# Nanobody mutations at the surface of a DUF4314 protein

The surface covered by this nanobody was a patch of strands, bordered by loops and helices, on a DUF4314 domain-containing protein from Eubacteriales. All structures and binding effects described here were computed rather than measured.

Target sequence: MNANQWNYRVQYARDHYPPGTRVRLLNMPDDPQPIPPGTTGTVLAVDDAGQLLMNWDNGRALSLLPGTDSFEVISRPKAKDVQRHKGEAR

Starting nanobody: EVQLVESGGGLVQPGRSLTLSCAASGFTVSTYTMGWYRQAPGKQRELVAAIYGGDIRYADSVKGRFTISRDNAKNSIYLQMNSLRPEDTALYYCAALRPGGEDAEFYWGQGTQVTVSS

In silico complex, binder last:
């Protein structure tokens, strides 16, 4: 994979898996202690290597590798929902 | 209702330090994944640091310069920022992620501005 393809894959992941994206793992073939298939989790960020930094619902933090692991997106953050503050006038 | 209030931002010279604070209400910080994100104009919001239980993660660009901490008694998290650089200029957001759940429960504060300039 040349540098241009690598940068494109990282940017693709950042565009499609923003923080708050919910995923379900389908398969994690190349890890000695994989996340169990069917486990859900939330994307915290996409790093410079294109890995999804995860907060898995089972308490694990193992990164998700889009080029290797199989997963599905189950929900996305709303485009305009950047703050959950409900302060009101008295 | 969940609220996150950031403070501590400001204008500082390169090489200086700042401490950001985030006071949380409506939930207990020790039971959530808590984090700091930042967004510079025209750029995507990026993770700076996150803390959950005993696990801490940092963006590579801030490792060795920034430290996240949690004070459960004050229901708050902090970001100690040392050796600040112009590229650290951004709106810094406190974030809270509820573990579990069907929907994305990712909460953001209003943000506090950090500007690093000569």
């Amino acid at each position: 994979m040349n540098a241009n393809q690598w940068n494109y894959r990282v940017q693709y992941a950042r565009d499609h898996y923003p923080p708050g994206t919910r995923v379900r793992l389908l398969n994690m073939p190349d890890d000695p202690q994989p996340i169990p298939p069917g486990t859900t989790g939330t994307v915290l960020a996409v790093d410079d290597a294109g890995q999804l930094l995860m907060n898995w619902d089972n308490g694990r933090a193992l990164s998700l590798l889009p080029g290797t692991d199989s997963f599905e997106v189950i929900s996305r953050p709303k485009a305009k929902d950047v703050q959950r503050h409900k302060g009101e006038a008295r | 209702e969940v609220q996150l209030v950031e403070s501590g931002g400001g204008l500082v010279q390169p090489g200086r330090s700042l401490t950001l604070s985030c006071a949380a209400s409506g939930f207990t910080v020790s039971t959530y994944t808590m984090g700091w994100y930042r967004q510079a104009p025209g750029k995507q919001r990026e993770l700076v640091a996150a803390i959950y239980g005993g696990d801490i993660r940092y963006a590579d660009s801030v490792k060795g310069r920034f430290t996240i901490s949690r004070d459960n008694a004050k229901n708050s998290i902090y970001l100690q920022m040392n050796s600040l650089r112009p590229e650290d200029t951004a709106l810094y957001y406190c974030a809270a992620l509820r573990p579990g759940g069907e929907d994305a429960e990712f909460y953001w504060g209003q943000g506090t501005q950090v500007t690093v300039s000569s």

Numbering is sequential along each chain, without an antibody scheme, and residues belong to the binder unless marked as the target's. At the start, L97 and F106 in CDR3 rested on target T42/N55 and target P19, respectively. T33 in CDR1 hydrogen-bonded to target N55, and R57 in CDR2 to the backbone of target A61. Framework residues Y37, L47 and W108 lay against target P19, A45 and V82. Each round mutated the reference, meaning the best design so far.

## Round 1: L97I/F106Y

The interaction made by the L97I/F106Y variant was predicted to lose strength against the starting design, which remained the reference. Isoleucine moved a side-chain branch beside target T42 and N55, while tyrosine added a hydroxyl to the ring that had covered target P19. Either could have disturbed packing, but the variant could not be placed reliably.

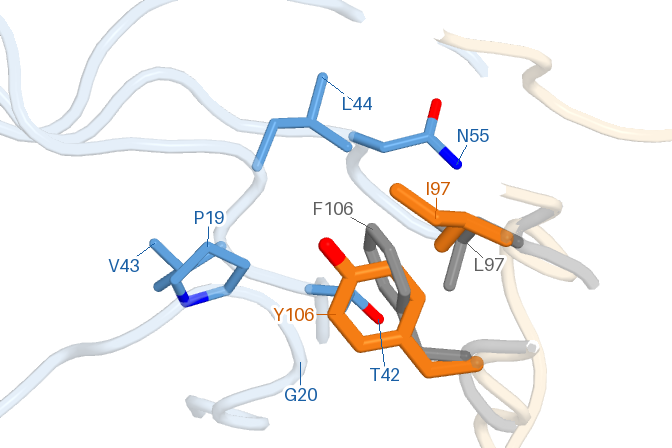
L97I/F106Y laid onto the earlier pose near target P19, T42 and N55, with old side chains gray, new ones orange and target residues blue. In every panel, a dashed line is a polar contact in that particular model; the text follows the consensus of the predictions, so the two can differ.

## Round 2: Y52G/F106V

The Y52G/F106V variant was expected to bind far more avidly than the reference, and it became the new reference. In CDR2, Y52 had only grazed target N55 and G59, and glycine still grazed the former. V106 packed against target P77, whereas F106 had covered target P19.

The pose shifted: L97 gained packing on target P19 and G20, and R57 exchanged its hydrogen bond to target A61 for packing. Removing aromatic bulk may have let the binder settle better, though neither mutation was tested alone.

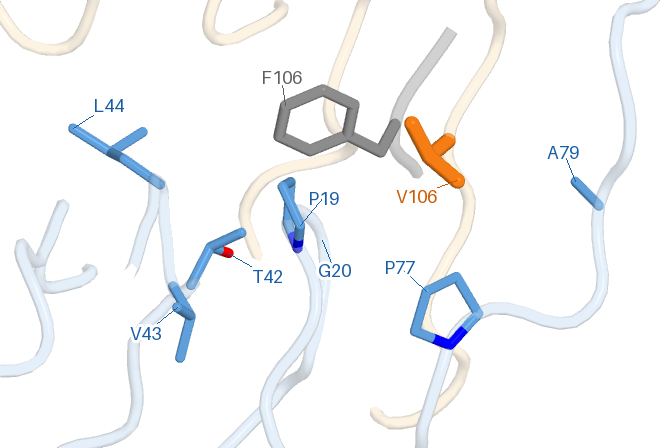
F106V with target P19, G20 and P77.

## Round 3: G101S/A104R

For G101S/A104R, the interface was predicted to bind far worse, and the pair was dropped. The backbones of G101 and A104, both in CDR3, had hydrogen-bonded to target R22 and S75, respectively, with the alanine tucked against target S75, R76 and P77. No dependable pose emerged, possibly because larger side chains crowded this close approach.

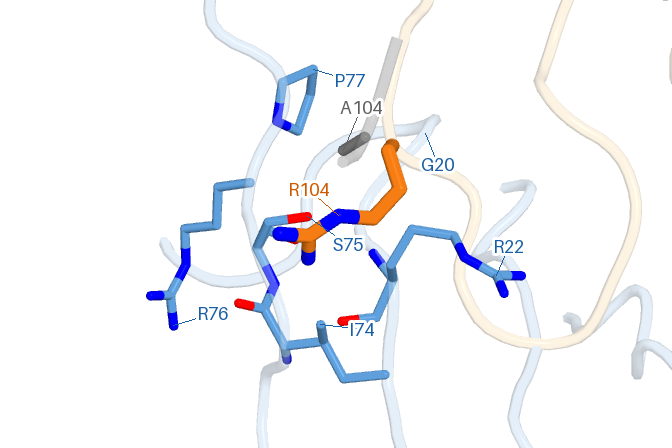
A104R laid onto the earlier pose beside target S75, R76 and P77.

## Round 4: G100R/E102D

With G100R/E102D, the modelled interaction lost much of its strength, so the reference stood. In CDR3, G100 had skimmed target R22, T42 and D57, while E102 had packed on target I74 and hydrogen-bonded through its backbone to target S75. The new contacts were uncertain, but repulsion between R100 and target R22 was a plausible cause.

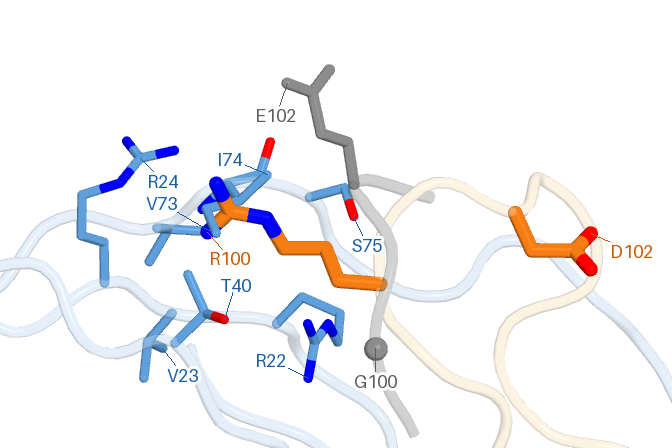
G100R/E102D laid onto the earlier pose near target R22, I74 and S75.

## Round 5: G100K/V106W

The G100K/V106W variant was predicted to bind far less avidly than the reference and was set aside. K100 found no steady partner. W106 lay on target P19 and G20 instead of target P77, and L97 lost those same two contacts, suggesting that the large ring displaced it. The backbone hydrogen bond from R98 to target T42 also disappeared, and gains such as a salt bridge from E102 to target R24 apparently did not compensate.

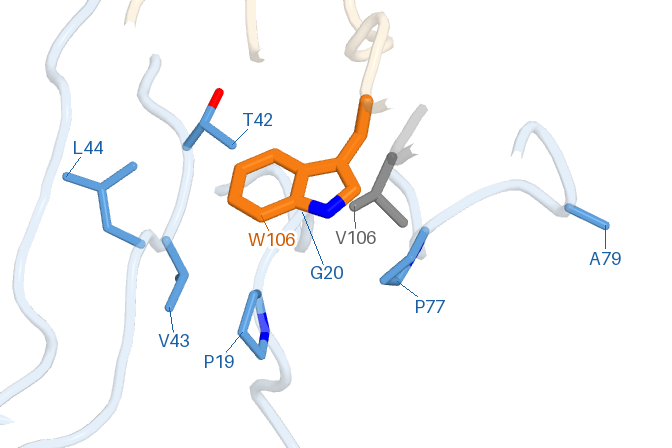
V106W with target P19, G20 and P77.

## Round 6: A50V/A104F

For A50V/A104F, computed binding was far worse, leaving the reference unchanged. A50 in CDR2 had lightly touched target L44, and A104 had fitted against target S75 through P77. Both mutations added hydrophobic bulk where room may have been scarce, although the resulting pose was too uncertain to confirm a clash.

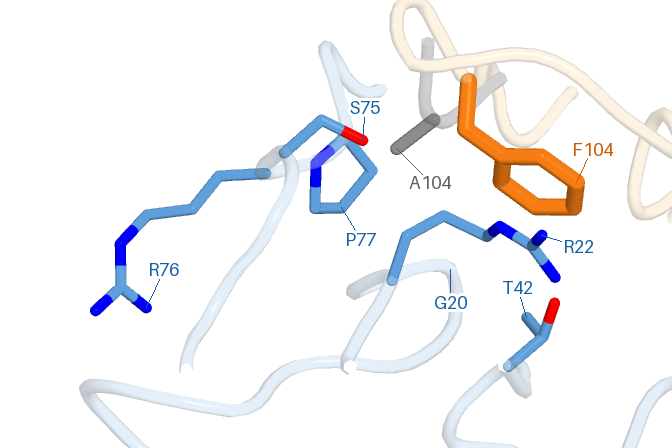
A104F with target S75, R76 and P77.

## Round 7: P99H/D103Q

The P99H/D103Q interaction was predicted to keep roughly the strength of the reference, which was retained. Both CDR3 positions made only glancing contacts before and after, 99 near target T42 and D57, and 103 near target R22 and S75. That loose engagement may explain the tolerance. Elsewhere, R57 traded packing on target L44 for target L53.

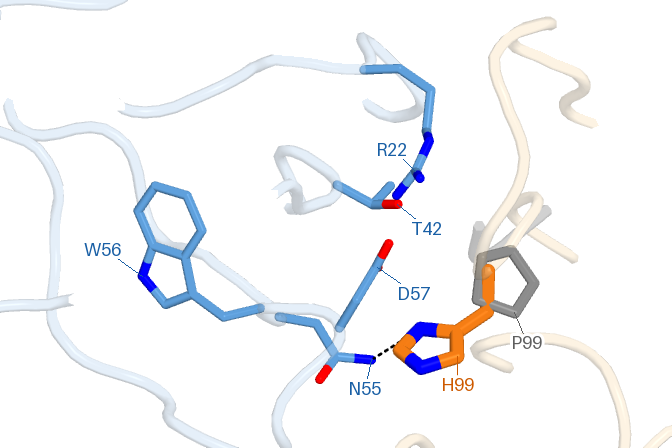
P99H with target T42, N55, W56 and D57.

## Round 8: G100S/A104D

The G100S/A104D variant was expected to bind far less avidly than the reference and was not kept. S100 had no lasting contact. D104 made a backbone-to-backbone hydrogen bond with target K78, replacing alanine's contacts with target S75 through P77. The backbone bonds from R98 to target T42 and from G101 to target R22 were lost, suggesting that CDR3 had been unseated.

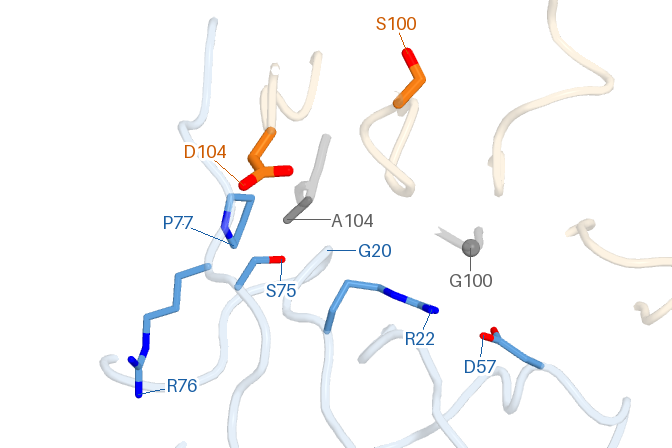
G100S/A104D with target R22, D57, S75 and P77.

## Round 9: G52E/G101P

For G52E/G101P, the modelled interface bound far worse, and the reference stayed. E52 turned a faint contact with target N55 into a hydrogen bond, while the backbone at 101 bonded to target S75 in place of target R22. In the shifted pose, L97 lost target T42 and L44, and R98 lost its bond to target T42. Proline restricts the backbone and lacks an amide hydrogen, so it may have reshaped the loop, but G52E could also have contributed.

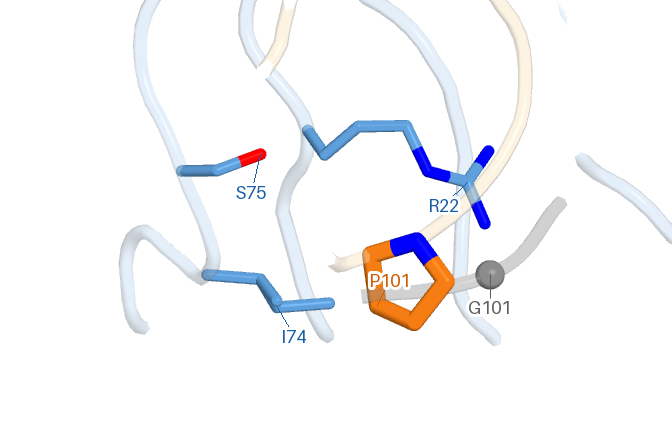
G101P with target R22, I74 and S75.

## Round 10: R57F/V106F

The R57F/V106F interaction was predicted to weaken sharply against the reference, and the pair was discarded. R57 had packed on target L44 and A61 and hydrogen-bonded to the backbone of target M54, a bond that a phenyl ring cannot make. V106F restored the starting bulk where valine had met target P77. No trustworthy pose showed what replaced these contacts.

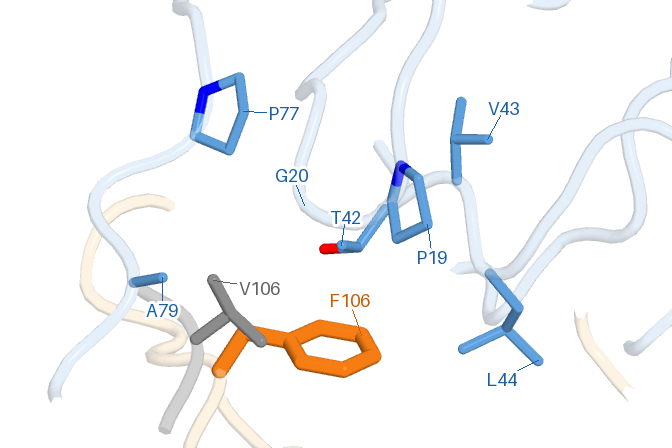
V106F with target P19, G20 and P77.

## Round 11: R57M/V106F

The R57M/V106F variant was computed to bind far less avidly than the reference and was also discarded. Its placement was again uncertain. Methionine kept a flexible chain but could not donate arginine's hydrogen bond to target M54. Because this round and the previous one shared V106F, neither separated the loss of arginine from the return of the ring.

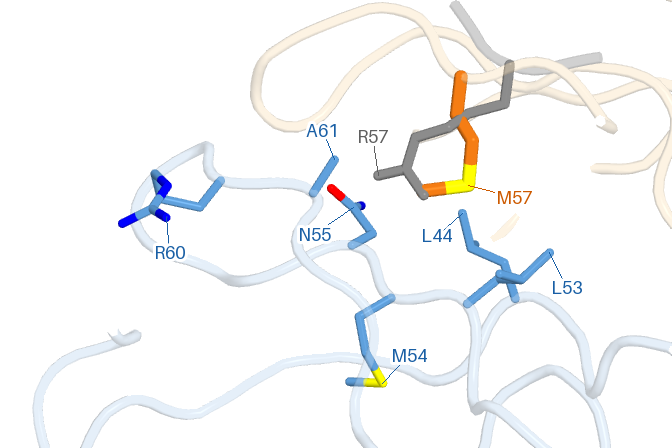
R57M with target L44, M54 and A61.

## Round 12: L97G/Y107T

For L97G/Y107T, predicted binding was far worse, so the reference held. L97 had spanned target P19, G20, T42 and L44, and Y107 in CDR3 had leaned on target V82. The variant found no convincing pose, probably because the smaller residues offered too little packing surface.

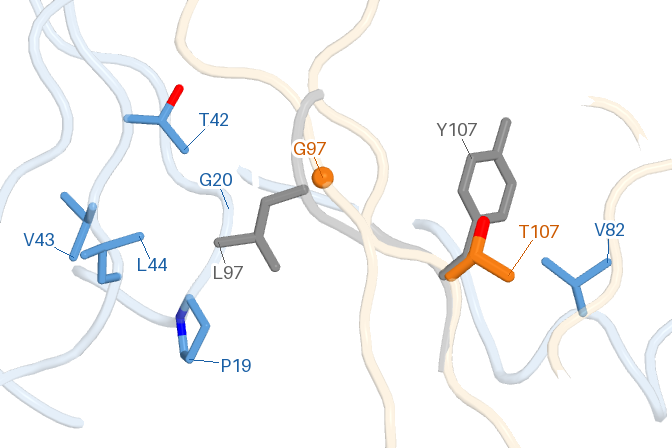
L97G/Y107T laid onto the earlier pose near target P19, T42, L44 and V82.

## Round 13: R98S/G100V

With R98S/G100V, the computed interaction lost strength against the reference, and neither mutation was kept. S98 merely brushed target T42, where the R98 backbone had made a hydrogen bond. V100 packed on target D57, which glycine had only skimmed, but G101 lost its bond to target R22 and E102 left target I74. The new packing seemed to come at the expense of the loop's fit.

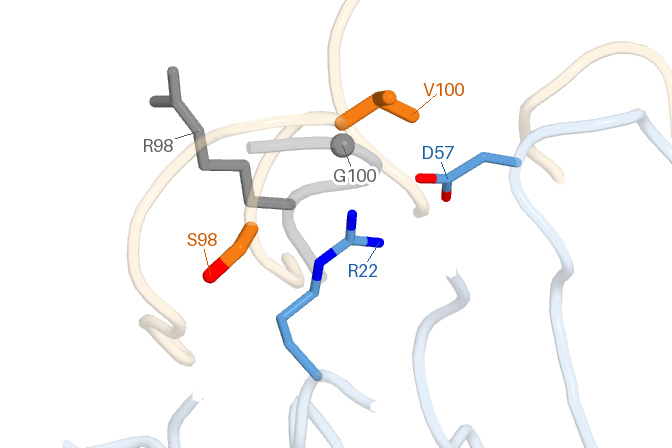
R98S/G100V with target R22 and D57.

## Round 14: T33V/D103G

The T33V/D103G variant was expected to bind less avidly than the reference and was not carried forward. Valine resembles threonine in shape but lacks its hydroxyl, and the hydrogen bond to target N55 became simple packing. Position 103 had little contact before or after. The missing bond was a plausible cause, though glycine might also have loosened CDR3.

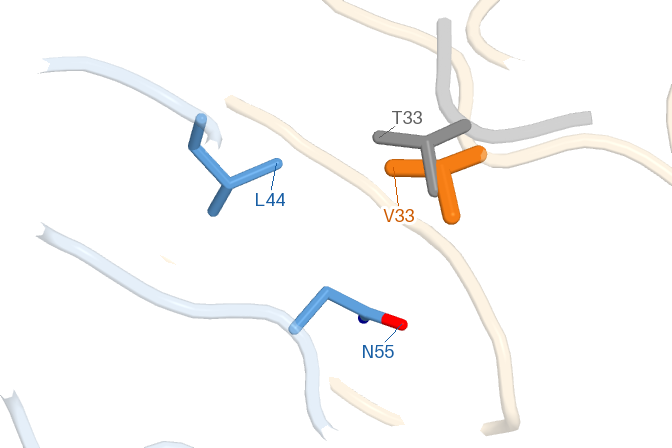
T33V with target L44 and N55.

## Round 15: G100E/E102D

For G100E/E102D, the interface was predicted to bind better, and this variant became the reference. E100 had no steady target contact, and D102 preserved glutamate's packing on target I74 and backbone bond to target S75. As the pose shifted, framework Q44 gained hydrogen bonds to target D15 and the backbone of target Q11, while R57 lost its packing on target L44 and A61.

This variant differed from that of round 4 only at position 100, so the predictions clearly preferred glutamate to arginine there. Negative charge may suit the neighborhood of target R22, but direct contacts did not explain the gain.

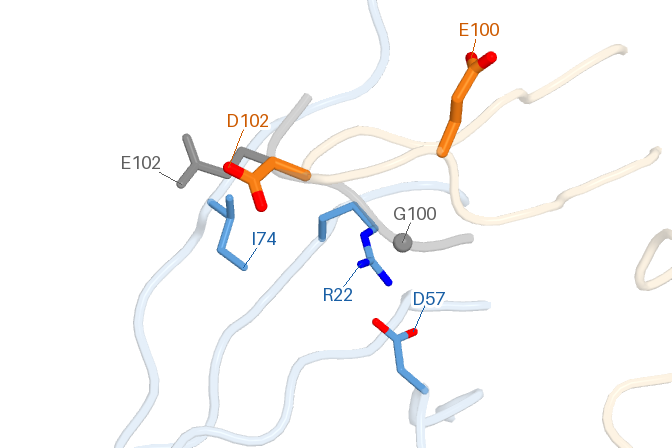
G100E/E102D with target R22, D57 and I74.

## Round 16: T33V/A104L

The T33V/A104L interaction was predicted to be far weaker than that of the reference, and the pair was dropped. T33 had packed on target L44 and hydrogen-bonded to target N55, while A104 had come to rest on target G20 and R22. The variant could not be positioned with confidence. A lost hydroxyl and crowding by leucine may both have mattered.

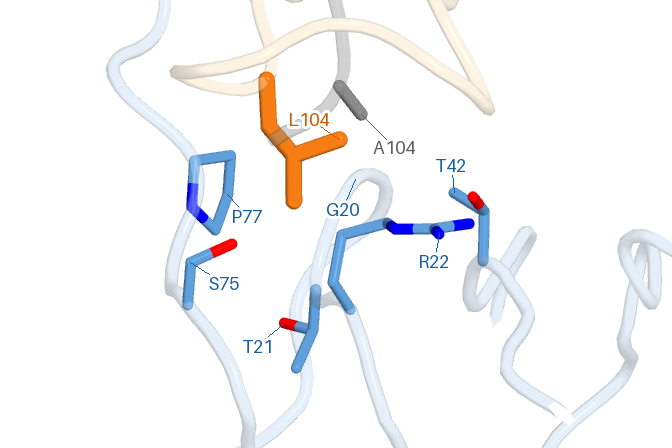
A104L with target G20, R22 and S75.

## The resulting design

The best design overall came from round 15 and carried Y52G/G100E/E102D/F106V. It was predicted to bind far better than the start, with a confidently modelled interface.

Final nanobody: EVQLVESGGGLVQPGRSLTLSCAASGFTVSTYTMGWYRQAPGKQRELVAAIGGGDIRYADSVKGRFTISRDNAKNSIYLQMNSLRPEDTALYYCAALRPEGDDAEVYWGQGTQVTVSS

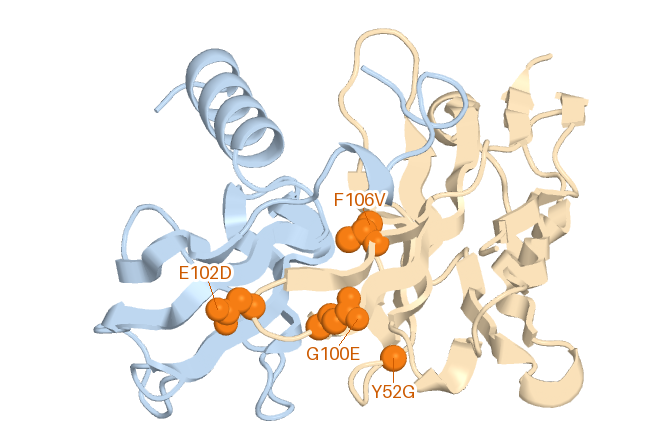
The whole final complex, with the target pale blue, the binder pale orange and side chains that differ from the start as orange spheres.

## What this target wants from a binder

The predictions favored hydrophobic packing around target P19, supplied by Y37, L97 and W108, with L47 on target A45. Beside it they favored side chains able to hydrogen-bond: T33 and R57 at target N55 and the neighboring backbone, and Q44 at target Q11 and D15.

In CDR3, the favored pattern was small or acidic residues along the target's strands. G101 and A104 lay against target R22, D102 met target I74 and S75, and D103 formed a salt bridge with target K78. Glutamate was preferred to arginine at 100, and glycine at 52 with valine at 106 outperformed the aromatic pair.

The predictions argued against replacing G101, enlarging A104, putting an aromatic ring at 106, removing the L97 side chain, or giving up hydrogen bonding at 33 and 57. Because mutations always came in pairs, each of these single-position cautions remains an inference.